# Fitting a helical minibinder to a BTB domain

A mostly hydrophobic surface with charged edges poses a problem of shape: many side chains are greasy enough to cover it, but they must also fit together and leave nearby polar groups with partners or water. The target here was such a surface on the BTB domain of the Speckle-type POZ protein homolog from Caenorhabditis elegans. All structures and binding outcomes below are computational predictions, not assay results.

Target sequence: SDFTLVCKSDLGSPTQTFHIHKAILAARSRVFSAMFEHHMQESDTNMTTVDDIEPEVMRELLVYMYTGQTKYIE

Starting minibinder, 81 residues: NLLIKKLKILKKKILKIVEELKELIKDEEIKKKLDEVAEEVSKEFEKAKNSDDEKEVKRIARDMLIDLVMGKIFLKMLEQN

Each candidate was made from, and compared with, the best design so far, called the baseline.

## Helix 3 and its margins

As for K76Y, the binder was predicted to bind about as well as before. Lys76, on binder helix 3, had formed a salt bridge with target Asp51. Tyrosine instead lay against target Val50 and Asp52 and hydrogen-bonded to Asp51 and Asp52, apparently an even trade. Lys76 stayed.

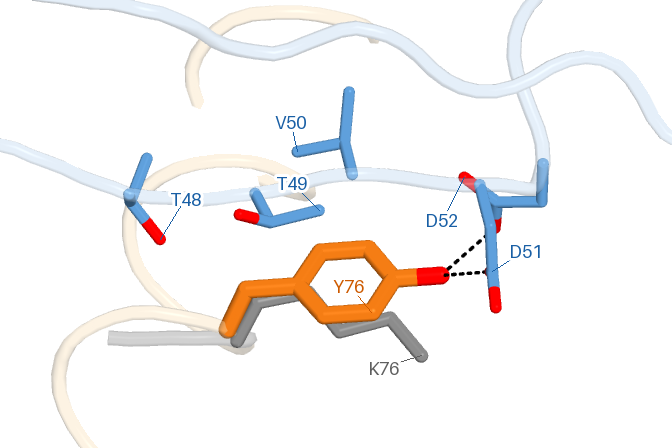
K76Y beside target Val50, Asp51 and Asp52, with the old side chain gray, the new one orange and target residues blue. Throughout, dashed lines are the polar contacts of just the one model drawn; some don't hold up in repeat predictions, and the text doesn't count them.

With E20M and Q80K, the candidate was modelled to bind much like the baseline, and neither was kept. Binder position 20, in helix 1, had no lasting target contact either way. On helix 3, Gln80 had grazed target Thr48 and Thr49, and lysine brushed only Thr49.

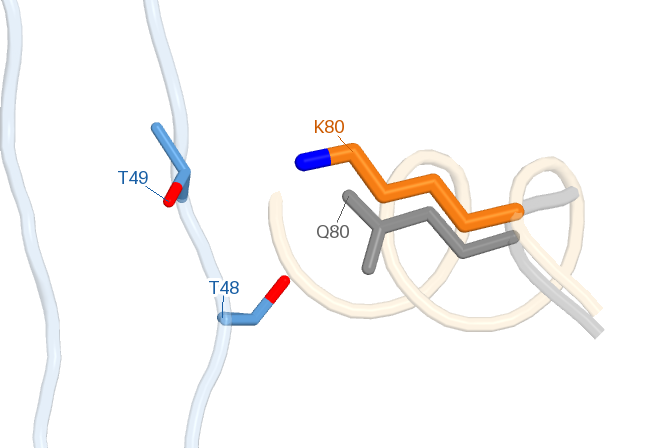
Q80K near target Thr48 and Thr49.

In terms of predicted binding, I66L was neither a gain nor a loss. Binder Ile66 had nestled among target Ser29, Leu61, Tyr64 and Met65. Leucine kept only Met65, which binder Met70 stopped touching. A new hydrogen bond from binder Asp63 to target Tyr64 may have compensated. Ile66 remained.

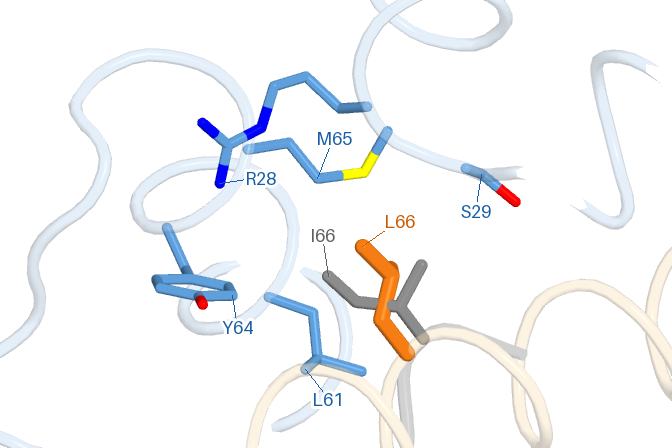
I66L among target Ser29, Leu61, Tyr64 and Met65.

As for E29K with L65M, the binder ended up with better predicted binding, and this became the baseline. Binder residue 29, in helix 2, skimmed target His38 before and after, while residue 65, in helix 3, stayed against target Leu61. Elsewhere, binder Phe74 gained target Met40. These contacts do not reveal which mutation helped.

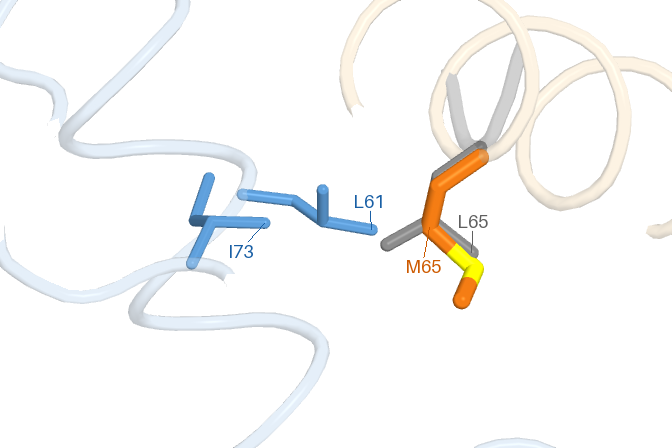
L65M beside target Leu61 and Ile73.

Q80K alone gave a candidate expected to bind just like the baseline. In this background binder Gln80 hydrogen-bonded to target Thr48, whereas lysine found no steady partner. That peripheral bond seemed to be worth little, and the baseline stood.

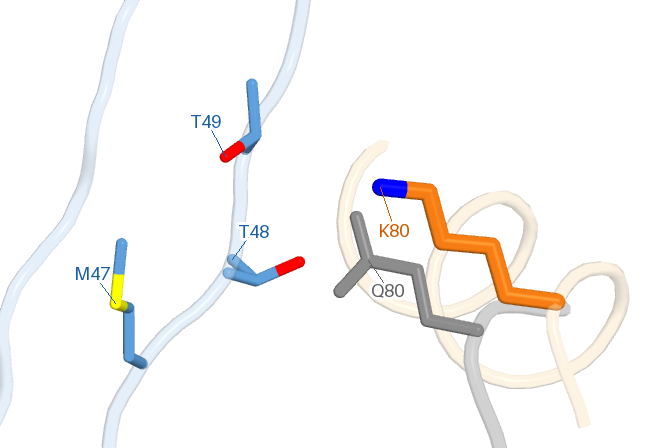
Q80K near target Met47, Thr48 and Thr49.

## Around target Met35

For computed binding, F74Y was no real change and was not adopted. Both rings on binder helix 3 touched target Phe32 and Met35, but tyrosine exchanged Met40 for His39. Binder Ile30 gained target Met35, and binder Met70 shifted from target Val31 to Leu25. The site seemed to tolerate a hydroxyl without rewarding it.

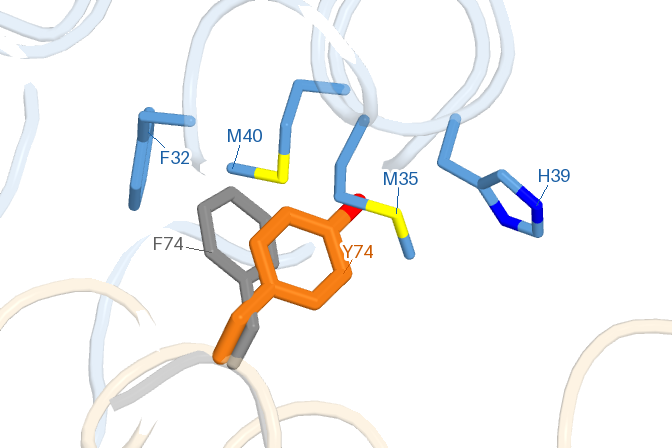
F74Y among target Phe32, Met35, His39 and Met40.

I25K left the binder predicted to bind about as well as before, so Ile25 stayed. Either residue in this binder loop leaned on target Met35, perhaps because lysine's methylenes can stand in for a hydrophobic side chain. Binder Leu21 also reached that methionine.

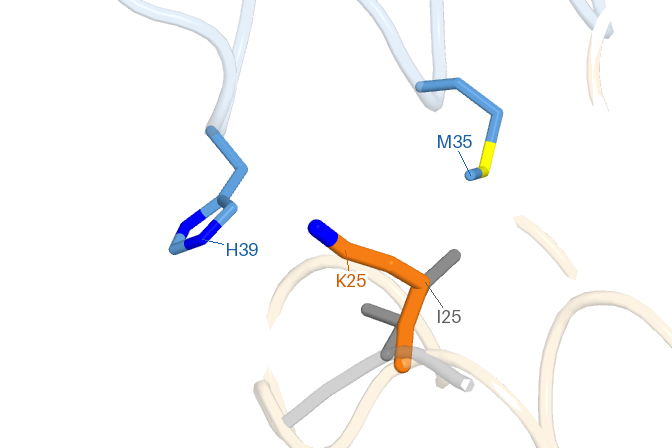
I25K beside target Met35 and His39.

## Along the target's strands

With M65L and M77L, modelled binding matched the baseline, which kept both methionines. Binder Leu65 retained target Leu61 and added Ile73. Binder Leu77 held target Phe3 and Thr48 but lost the longer methionine's reach to Met40 and Thr45. A salt bridge from binder Lys72 to target Asp52 appeared as that from binder Lys76 to target Asp51 disappeared, so gains and losses may have cancelled.

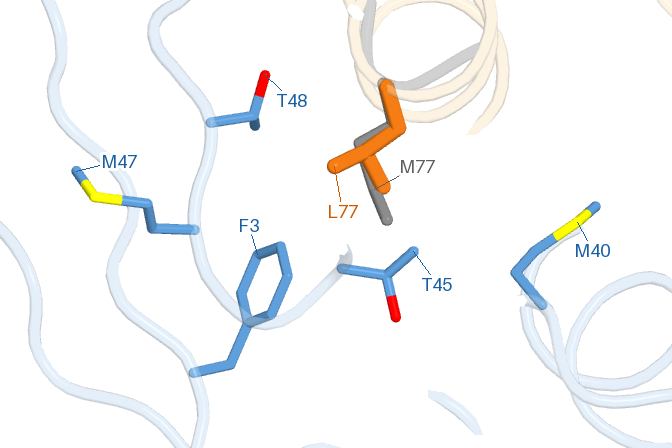
M77L near target Phe3, Met40, Thr45 and Thr48.

In terms of predicted binding, I73F was a step backward and was dropped. Binder Ile73 had touched target Leu5 and Met58, whereas the ring lay against Phe3, Phe32 and Thr48. Despite some gains elsewhere, binder Val69 lost target Leu61, and binder Met70 lost target Ser29 and Met65. The extra bulk probably disturbed the seating of helix 3.

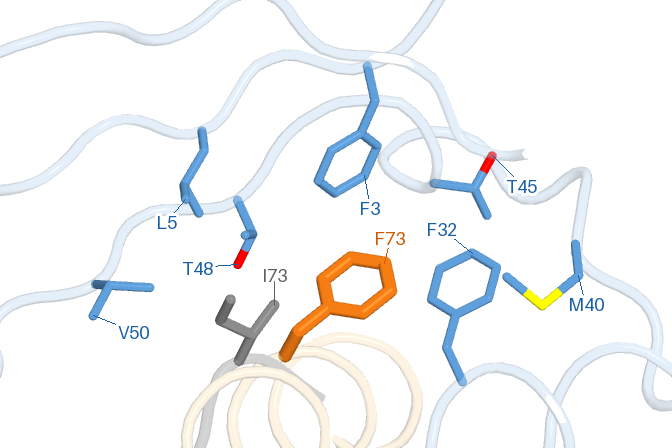
I73F among target Phe3, Leu5, Phe32 and Thr48.

## Target Arg30 and the C-terminal loop

As for E44D with R62M, the binder was predicted to bind better, and both were carried forward. Binder Asp44, in helix 2, preserved the salt bridge to target Arg30. Binder Met62, like the arginine, contacted target Tyr64, Thr70 and Ile73, while binder Lys55, Lys58 and Arg59 newly closed on that isoleucine. An uncharged chain may suit this largely nonpolar patch, but neither mutation was tested alone.

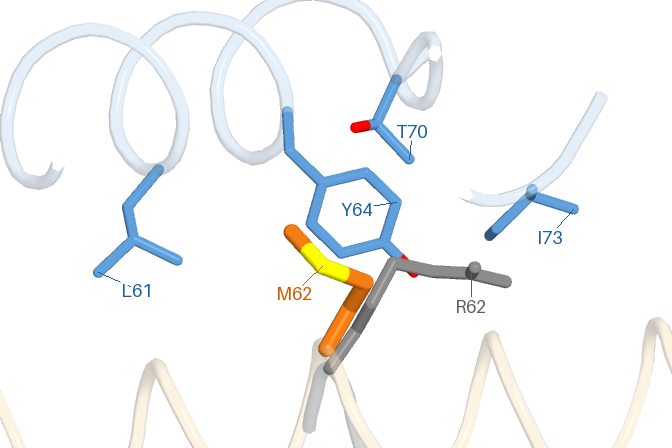
R62M beside target Tyr64, Thr70 and Ile73.

## The hydrophobic centre and its surroundings

With F74M, the candidate was modelled to hold the target more tightly and became the baseline. Binder Met74 kept target Phe32 and Met35 but gave up Met40. Binder Ile30 and Leu78 both gained target Met35, while binder Met70 lost target Val31. A flexible chain may have let its neighbours settle better than either aromatic ring did.

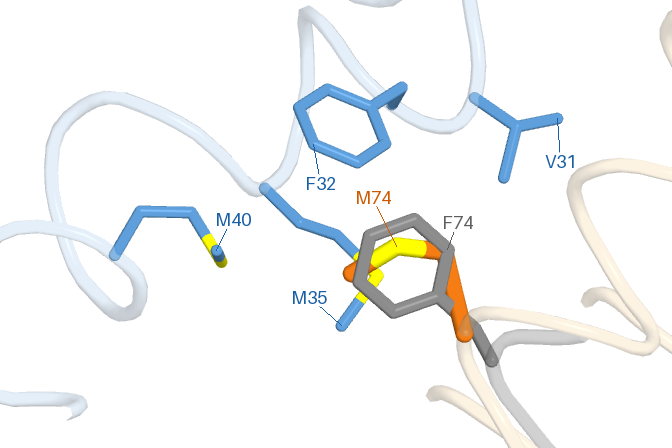
F74M among target Val31, Phe32, Met35 and Met40.

For computed binding, G71F with N81T was a large step backward, and both were discarded. Binder Gly71 had only just reached target Val31, and phenylalanine pressed against it. At the binder's terminus, Asn81 had hydrogen-bonded to target Thr45, whereas threonine merely grazed Ser43. The bond from binder Asp63 to target Tyr64 also went, as did binder Ile30's contact with target Met35. The ring may have wedged the surfaces apart, though its effect cannot be separated from the terminal change.

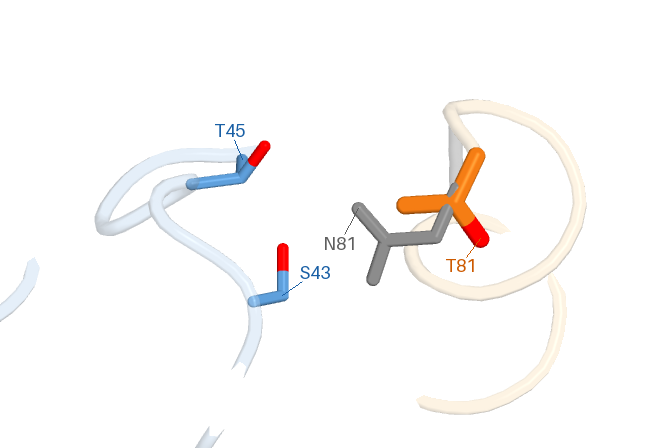
N81T near target Ser43 and Thr45.

M70H left the binder with far worse predicted binding and was rejected. Binder Met70 had sat among target Leu25, Ser29, Phe32 and Met65. Histidine kept the first two and added Arg28, but lost the others, and binder Val69 and Lys72 left target Ile53. A rigid, polar ring presumably suited this greasy pocket poorly.

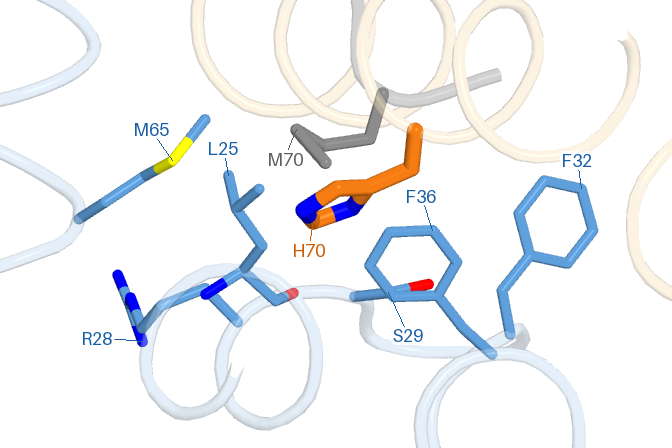
M70H among target Leu25, Arg28, Ser29, Phe32 and Met65.

With I73V, the candidate was expected to bind more tightly, and it became the baseline. Binder Val73 kept target Leu5 and added Val50. Binder Ile66 gained target Leu61, although binder Gln80 lost its hydrogen bond to target Thr48. Taken with the phenylalanine result, this suggested that a smaller side chain here let helix 3 sit more snugly.

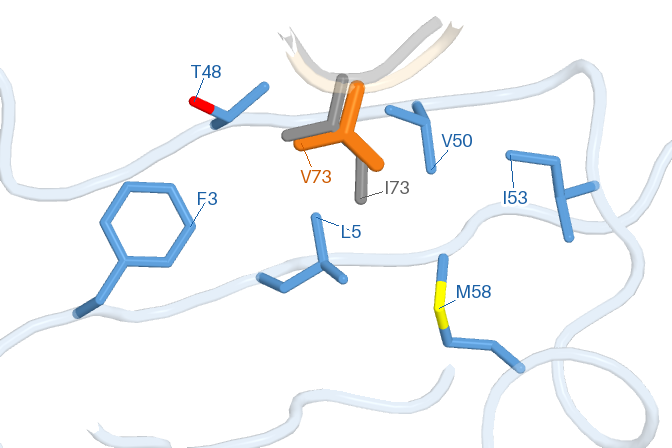
I73V among target Leu5, Val50, Ile53 and Met58.

In terms of predicted binding, A38G was neither a gain nor a loss. Neither residue at this position in binder helix 2 engaged the target consistently, and alanine stayed.

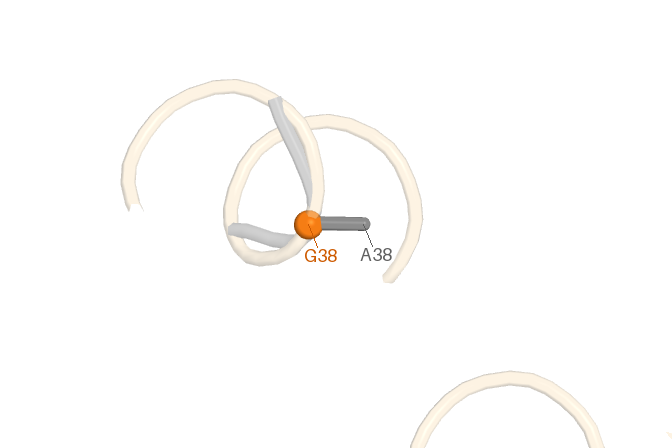
A38G, with no target residue close enough to be drawn.

As for M70H on the Val73 baseline, modelled binding ended up far worse, and Met70 was retained. Histidine kept methionine's contacts with target Leu25, Ser29 and Phe32, added Arg28 and Met65, and hydrogen-bonded to Ser29 and the Leu25 backbone. Among other shifts, binder Val69 lost target Leu61. The new bonds probably could not repay the cost of burying a polar ring.

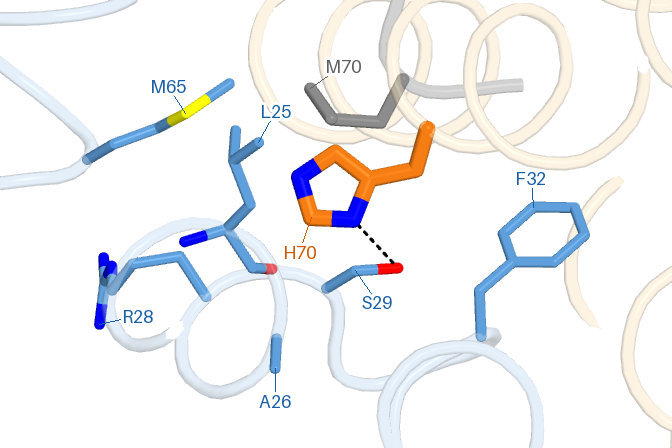
M70H beside target Leu25, Arg28, Ser29, Phe32 and Met65.

## The interface as a whole

The best design carried E29K, E44D, R62M, L65M, I73V and F74M. It was predicted to bind far better than the start, with a confidently modelled interface.

Final sequence: NLLIKKLKILKKKILKIVEELKELIKDEKIKKKLDEVAEEVSKDFEKAKNSDDEKEVKRIAMDMMIDLVMGKVMLKMLEQN

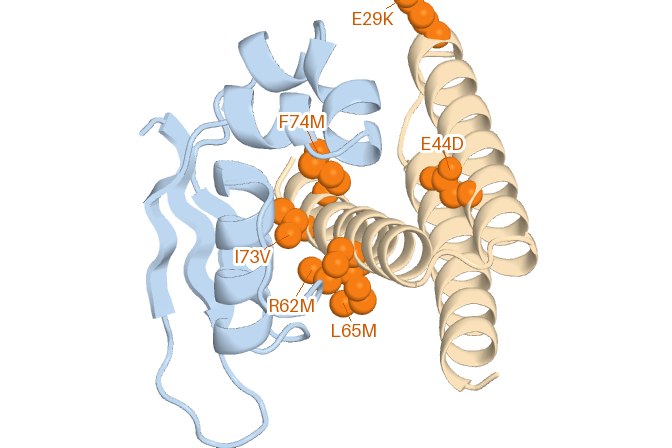
The final complex, with the target pale blue, the binder pale orange and side chains that differ from the start as orange spheres.

The predictions favor a binder whose helix 3 lays an aliphatic face across this target, built from Met62, Ile66, Val69, Met70, Val73, Met74 and Met77. They prefer a small branched residue at binder position 73, against target Leu5 and Val50, and flexible nonpolar chains at binder positions 70 and 74, around target Phe32. Binder Met62 beside target Tyr64 was favored only as part of a pair. At the edge, binder Glu40, Asp44 and Asp67 pair with target Arg30, though removing those charges was never tested, while swaps at binder positions 25, 76 and 80 made little difference. The predictions argue against histidine at binder position 70, even with hydrogen bonds, against a bulky ring at 73, and against combining Phe71 with Thr81.